Side-chain changes in a minibinder against a DUF1894 protein

Target, a DUF1894 domain-containing protein from Sulfolobaceae: MLLTNEMLNAKKVVHYKKEECDIYIIEKNDENYVLGIYRGNNTVYAKVTLPFVRWECESILYYPFGYFVFAEDENKLIEKIKIKMNELKSNVIG

Starting minibinder, 92 residues: MSLFEKMVEKVENFAKAHEGLKFYMKDGNPIIVYERNGKSLFFHVHEDDEGEIDAMLFLRDPEGRLLVIVYKLYTEEDLDKLFKKIEDFLNQ

Co-folded model of the target and the binder:
Amino acid sequence: MLLTNEMLNAKKVVHYKKEECDIYIIEKNDENYVLGIYRGNNTVYAKVTLPFVRWECESILYYPFGYFVFAEDENKLIEKIKIKMNELKSNVIG
Amino acid sequence: MSLFEKMVEKVENFAKAHEGLKFYMKDGNPIIVYERNGKSLFFHVHEDDEGEIDAMLFLRDPEGRLLVIVYKLYTEEDLDKLFKKIEDFLNQ
């Protein structure tokens, strides 16, 4: 599934497909976020982080700032990502 | 000790038992990282608000071959199987 700006309530979403993950650059509420999506068979792992990271799957995983999400359902994944973007803005960006 | 607390202890002990593995906690959840000789590994065990436990394992070997595993952990044996995969990776 591809994430869209409508799904994320975002102004703009840019997608980069990599072998090991999908990377999204998200512009929302005057902030930019980087999202890494790592898919298993039935579960998806996501990292929601700041734009100051190299846009590479390993760099996103290792970057110390941000939040992690596990989800088995696409709607729950989207909901959790939105919550984590809000938390990142509140707790890290300021 | 809860199941998750036992798993946290096992993850830390596993990292201490293997040279080059670096252990840290993120928001109460254990993470192991490794990067040497063209090999990289990221391993994360996570308990959600409902008490469900999941793990993510990301491996890249020196030839650039990838393995991504994301699944639910129900027992300590499930975790031990992931440890075996990590050991096999480190020894190849």

The target site combines aromatic strand residues (Tyr38, Tyr45, Phe68, Phe70), helical residues (Glu58, Leu61, Tyr62) and loops bearing acidic Glu20 and Glu72. The binder faces it with its strands. All structures and outcomes here are computed, and none rests on a binding measurement. Each variant carries mutations in the binder and is compared with its parent, the best design so far.

1. Q: What does valine 68 to alanine do in strand 5? A: It is predicted to be harmless, and the parent stays. Valine only grazes target Glu20, Tyr38 and Arg39, and alanine still brushes Glu20, so there is probably little to lose.

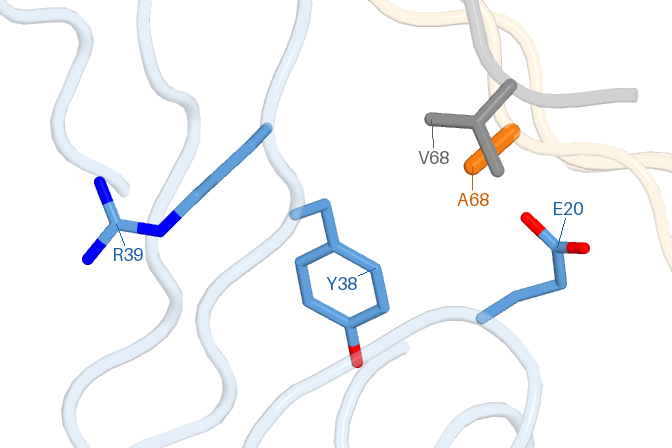
Valine 68 to alanine near target Glu20, Tyr38 and Arg39, with the old side chain gray, the new one orange and target residues blue. Dashes in these pictures mark polar contacts in a single prediction; the discussion ignores those that don't recur across predictions.

2. Q: How does phenylalanine 42 to glutamine fare in strand 3? A: The variant is expected to be a much weaker binder. The ring rests against target Leu61, Tyr62 and Phe68, a hydrophobic patch that a polar amide probably suits poorly. The variant has no reliable placement on the target.

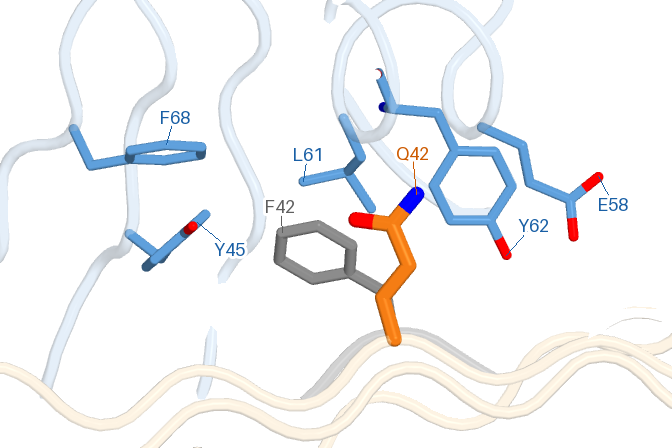
Phenylalanine 42 to glutamine, overlaid on the parent's pose, with target Tyr45, Glu58, Leu61, Tyr62 and Phe68.

3. Q: What about histidine 44 to tyrosine, also in strand 3? A: It is predicted to be very harmful. Histidine hydrogen-bonds to target Tyr45 and lies against both it and Phe68. The larger ring may not fit, though the new geometry is uncertain.

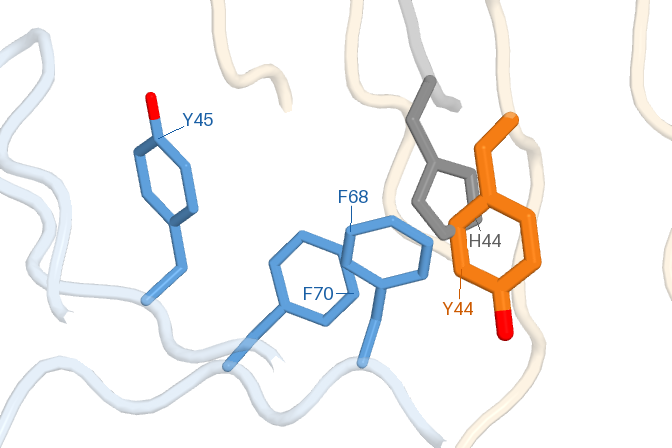
Histidine 44 to tyrosine, with target Tyr45, Phe68 and Phe70.

4. Q: What follows from isoleucine 31 to valine, aspartate 54 to threonine and leucine 66 to tyrosine? A: The variant comes out far behind in the prediction. The original residues, in strands 2, 4 and 5, meet target Phe68, Phe70 and Glu20 respectively. With combined mutations and no dependable pose, the cause is unresolved.

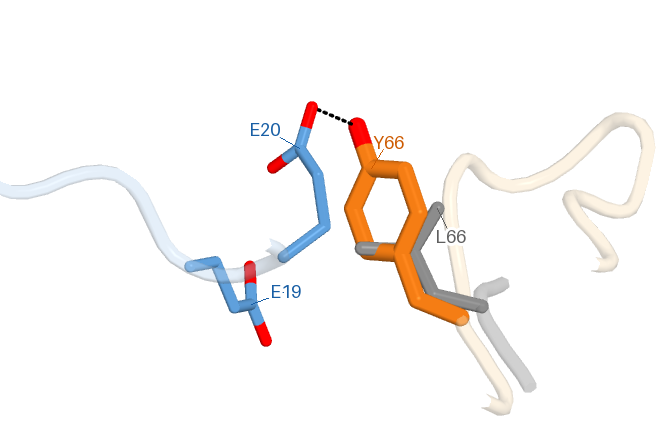
Leucine 66 to tyrosine, with target Glu19 and Glu20.

5. Q: How does glutamate 35 to arginine fare in strand 2? A: It is predicted to boost binding and is carried forward. Glutamate has no lasting target contact, whereas arginine lies against target Tyr62, to which binder Ser40 gains a hydrogen bond. Arginine's reach and flat guanidinium group plausibly suit that ring.

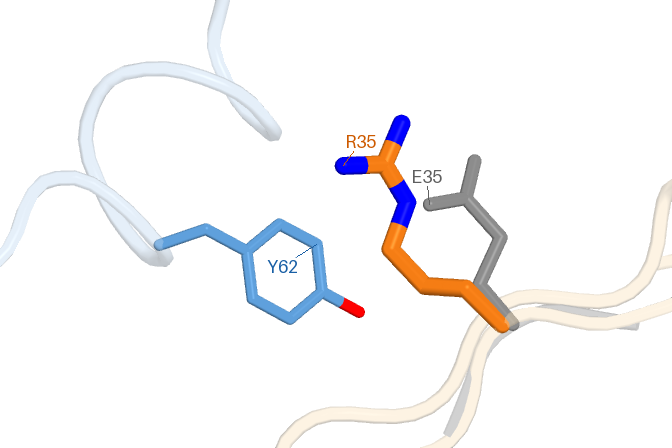
Glutamate 35 to arginine, with target Tyr62.

6. Q: What does histidine 44 to phenylalanine do? A: It is predicted to diminish binding sharply. No trustworthy pose emerges, but phenylalanine is larger and cannot make histidine's hydrogen bond to target Tyr45. An aromatic ring alone seems insufficient.

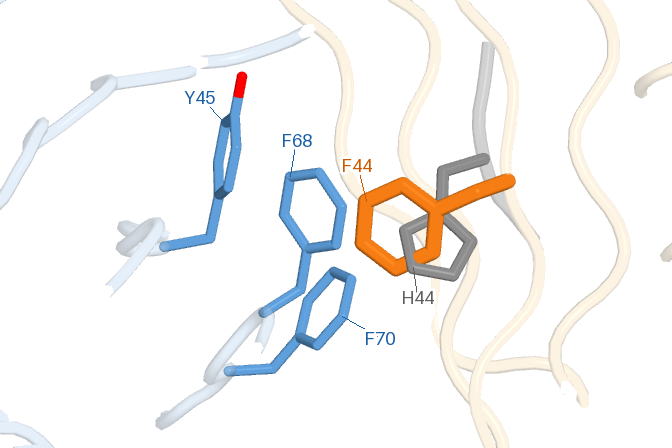
Histidine 44 to phenylalanine, with target Tyr45, Phe68 and Phe70.

7. Q: And isoleucine 31 to alanine? A: A much weaker binder is expected, and its placement is uncertain. Isoleucine only skims target Phe68 in this parent, so contacts do not explain the loss. It may support the binder's own fold.

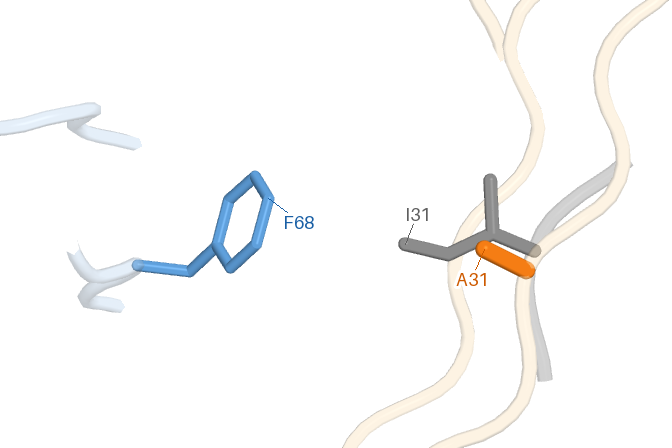
Isoleucine 31 to alanine, with target Phe68.

8. Q: What comes of histidine 44 to methionine, arginine 60 to tyrosine and valine 70 to glutamine? A: Together they are predicted to be very harmful, leaving no reliable pose. In the parent, His44 bonds to target Tyr45, Arg60 in strand 4 forms salt bridges with target Glu20 and Glu58, and Val70 in strand 5 nestles among target Gly40, Thr43, Tyr45 and Phe70. Disturbing any of these could be costly.

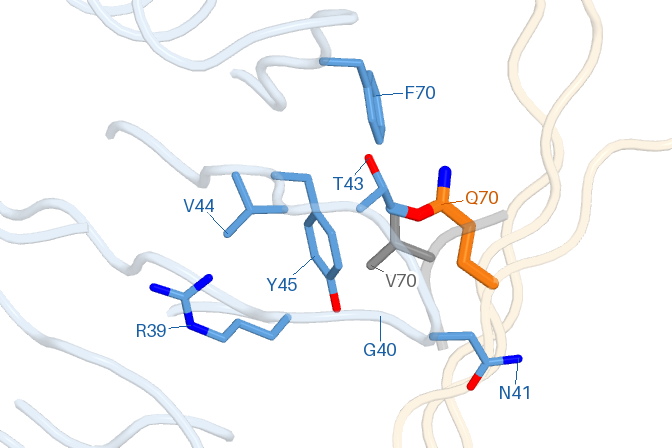
Valine 70 to glutamine, with target residues including Gly40, Thr43, Tyr45 and Phe70.

9. Q: How does leucine 41 to asparagine fare in strand 3? A: It comes out far behind in the prediction, with no settled placement. Leucine hydrogen-bonds to target Tyr62 through its backbone, which asparagine shares, so that contact does not explain the result.

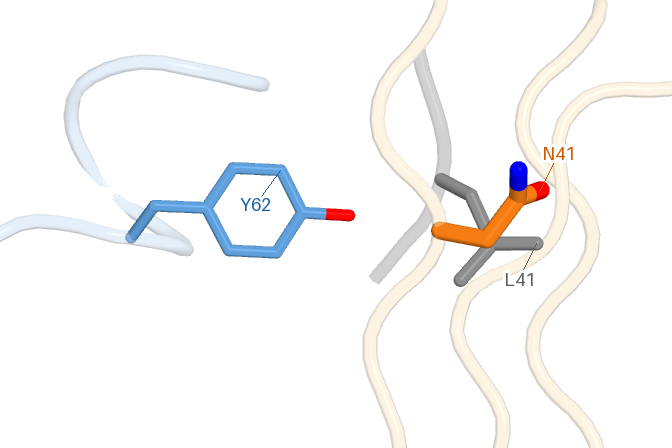
Leucine 41 to asparagine, with target Tyr62.

10. Q: What happens with histidine 44 to leucine? A: The modelled interface deteriorates greatly. Leucine touches target Tyr45, Phe68 and now Phe70, but the hydrogen bond to Tyr45 disappears, as does the one from binder Ser40 to target Tyr62. In this parent, the added packing apparently cannot compensate.

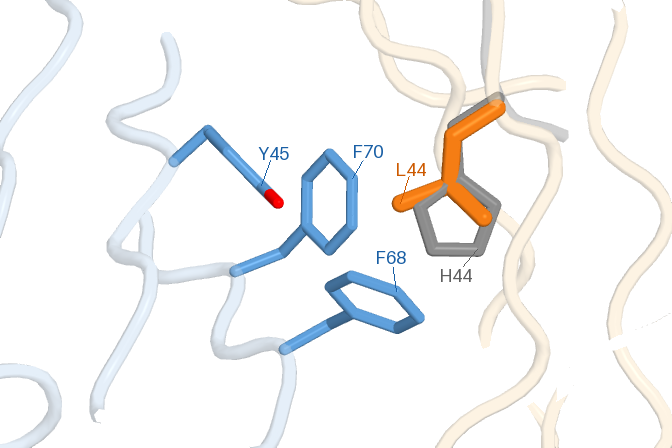
Histidine 44 to leucine, with target Tyr45, Phe68 and Phe70.

11. Q: What about phenylalanine 42 to tryptophan, alanine 55 to tryptophan and phenylalanine 58 to tyrosine? A: The set is predicted to diminish binding greatly. Binder Phe42 contacts target Tyr45, Leu61, Tyr62 and Phe68. In strand 4, Ala55 brushes target Phe70, and Phe58 meets target Glu20, Glu58 and Leu61. Every mutation adds bulk, so crowding is plausible, but the pose is too uncertain to show it.

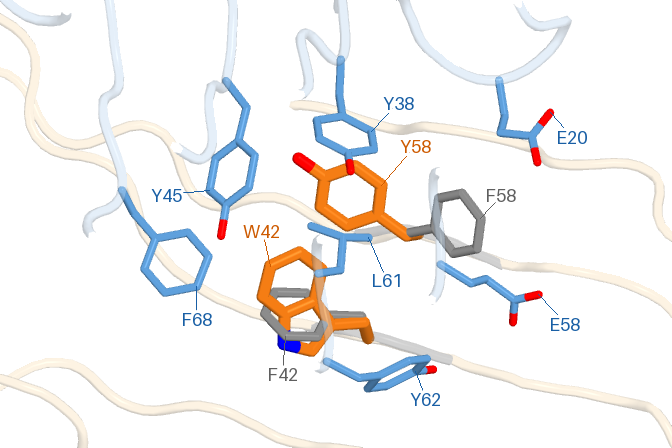
Phenylalanine 42 to tryptophan and phenylalanine 58 to tyrosine, overlaid on the parent's pose, with target residues including Glu58, Leu61, Tyr62 and Phe68.

12. Q: What does histidine 44 to glutamate do? A: The variant is expected to be a far weaker binder and cannot be placed reliably. Burying a negative charge beside target Tyr45 and Phe68 is probably unfavorable.

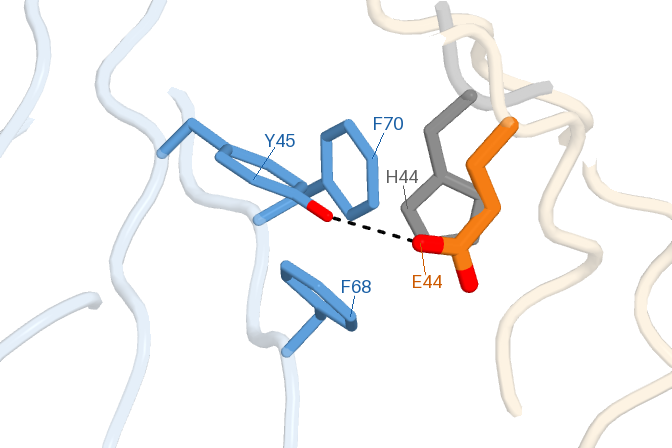
Histidine 44 to glutamate, with target Tyr45, Phe68 and Phe70.

13. Q: How does tyrosine 71 to glutamine fare in strand 5? A: It comes out far ahead in the prediction and joins Arg35 in the parent. Tyrosine has no persistent target contact. Glutamine just reaches target Thr43, and binder Val70 gains contact with target Val44. These small changes hardly explain so large a gain, though the strand may sit differently.

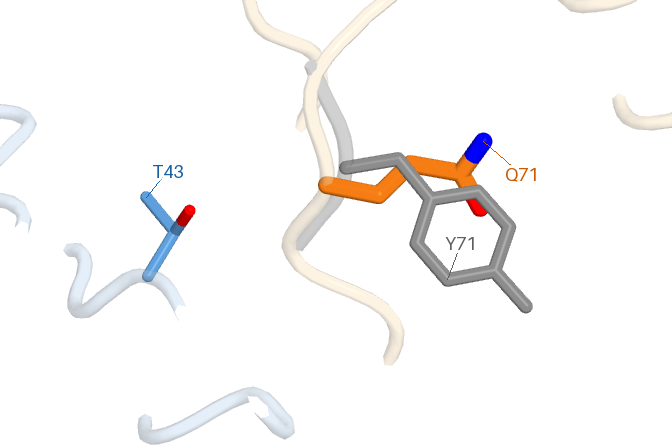
Tyrosine 71 to glutamine, with target Thr43.

14. Q: What follows from methionine 56 to glutamine, phenylalanine 58 to asparagine and leucine 66 to histidine? A: The combination is predicted to be very harmful, with no dependable pose. Binder Met56 and Phe58, in strand 4, together cover a patch including target Tyr38, Tyr45, Leu61 and Phe70, while binder Leu66 meets target Glu19 and Glu20. Polar replacements probably sacrifice hydrophobic burial.

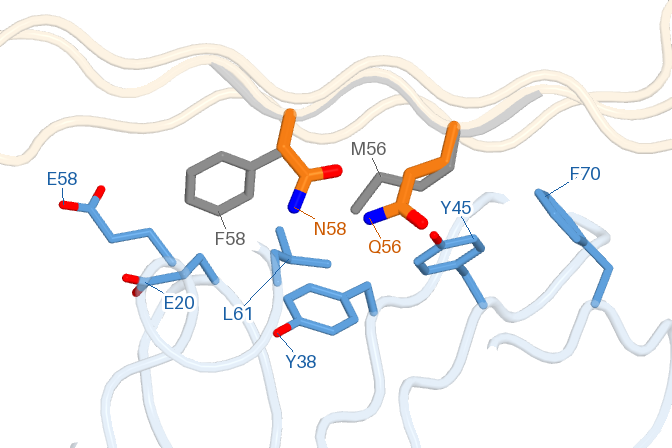
Methionine 56 to glutamine and phenylalanine 58 to asparagine, overlaid on the parent's pose, with target Glu20, Tyr38, Tyr45, Glu58, Leu61 and Phe70.

15. Q: What comes of arginine 35 to isoleucine, phenylalanine 58 to tyrosine and valine 68 to lysine? A: The modelled interface deteriorates sharply. Ile35 still touches target Tyr62, and Lys68 hydrogen-bonds to the backbone of target Glu20. However, binder Tyr58 loses target Glu20, binder Leu66 loses target Glu19, and binder Ser40 loses its bond to target Tyr62. No single mutation can be blamed.

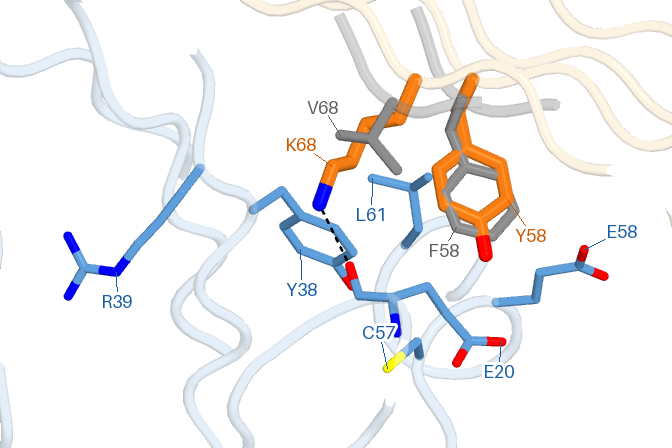
Phenylalanine 58 to tyrosine and valine 68 to lysine, with target Glu20, Tyr38, Arg39, Cys57, Glu58 and Leu61.

16. Q: What does leucine 41 to proline do? A: It is predicted to be harmless but is not kept. The backbone bond to target Tyr62 survives, and binder Ser40 now bonds to that tyrosine through its backbone instead. Given the asparagine result, position 41 may prefer a nonpolar residue.

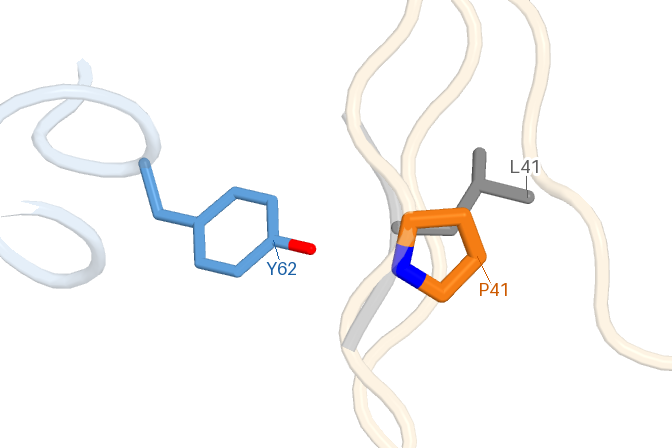
Leucine 41 to proline, with target Tyr62.

17. Q: And histidine 46 to phenylalanine, in strand 3? A: It comes out about level in the prediction, so the parent stays. Either ring lies against target Phe70. Binder Val70 gains target Arg39 while binder Phe42 loses target Tyr45, perhaps an even trade.

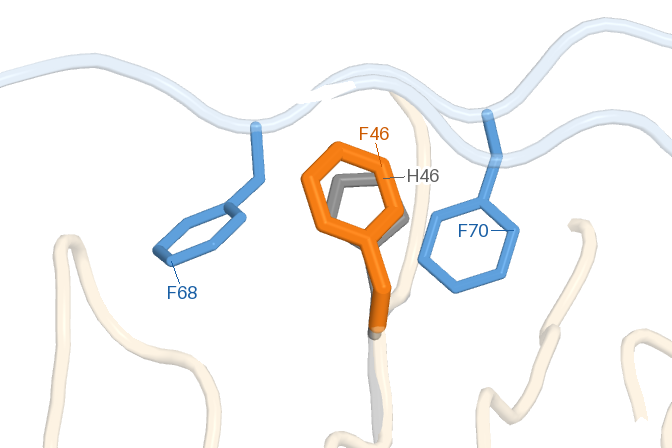
Histidine 46 to phenylalanine, with target Phe68 and Phe70.

18. Q: What happens with aspartate 54 to tyrosine? A: The modelled interface improves, and the mutation is carried forward. Aspartate contacts target Phe70, while tyrosine also reaches target Thr43 and Glu72, hydrogen-bonding to the latter. Binder Val70 adds contacts with target Tyr38 and Arg39, and binder Glu52 no longer sits near the like-charged target Glu72. Broader packing and less repulsion probably both help.

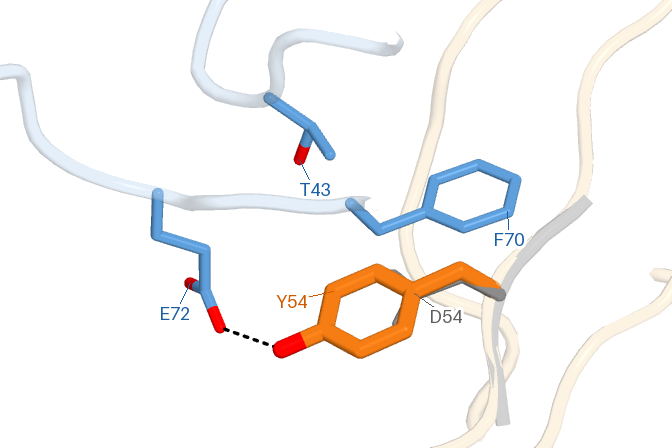
Aspartate 54 to tyrosine, with target Thr43, Phe70 and Glu72.

19. Q: What about serine 40 to phenylalanine, histidine 44 to leucine and leucine 66 to alanine? A: The variant is expected to be a stronger binder, and all three are kept. In strand 3, Phe40 trades serine's hydrogen bonds for packing against target Glu58, Leu61 and Tyr62. Leu44 leaves target Tyr45 and lies against Phe68 and Phe70, while Ala66 retains only target Glu20. Binder Asn29 and His46 gain contact with target Phe68 as binder Lys26 loses it, and binder Leu41 loses its bond to target Tyr62. Leu44 alone is predicted to be very harmful in an earlier parent, so its surroundings seem to matter, but no mutation can be credited separately.

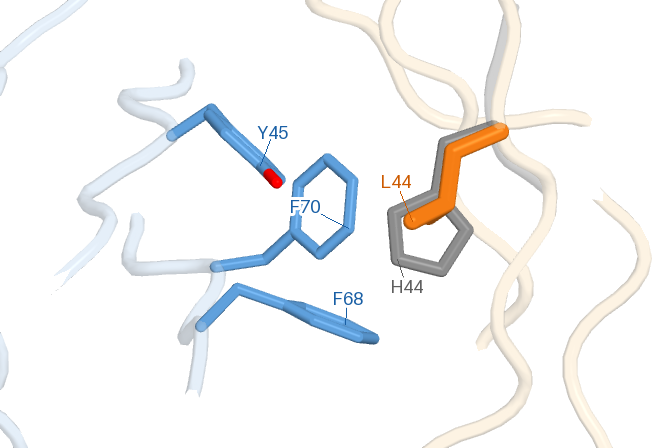
Histidine 44 to leucine, with target Tyr45, Phe68 and Phe70.

Variant 19 is the best overall, far ahead of the start in the prediction and with a confidently modelled interface. It carries Arg35, Phe40, Leu44, Tyr54, Ala66 and Gln71.

Final sequence: MSLFEKMVEKVENFAKAHEGLKFYMKDGNPIIVYRRNGKFLFFLVHEDDEGEIYAMLFLRDPEGRALVIVQKLYTEEDLDKLFKKIEDFLNQ

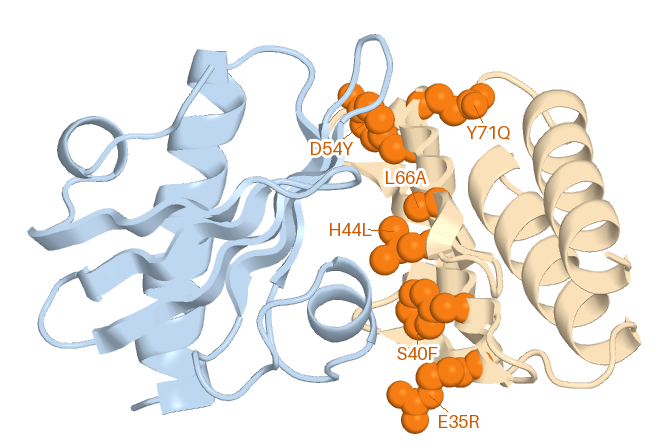
The final complex, with the target pale blue, the binder pale orange and side chains that differ from the start as orange spheres.

The predictions favor a hydrophobic binder face, with Phe42, Met56, Phe58 and Val70 covering the target's aromatic residues and Leu61, although only Phe42 is tested alone. Around it, they favor arginine at binder position 35 against target Tyr62, tyrosine at 54 beside target Phe70 and Glu72, and glutamine at 71. Binder Arg60 and Lys72 supply positive charges for target Glu58 and Glu72. At binder position 44, histidine beats every single replacement tried, and leucine is favored only in the later design that also has Phe40 and Ala66.

The predictions argue against glutamine at binder position 42, a larger ring or an acid at 44, alanine at 31 and asparagine at 41. They also disfavor making several central residues polar or bulkier at once.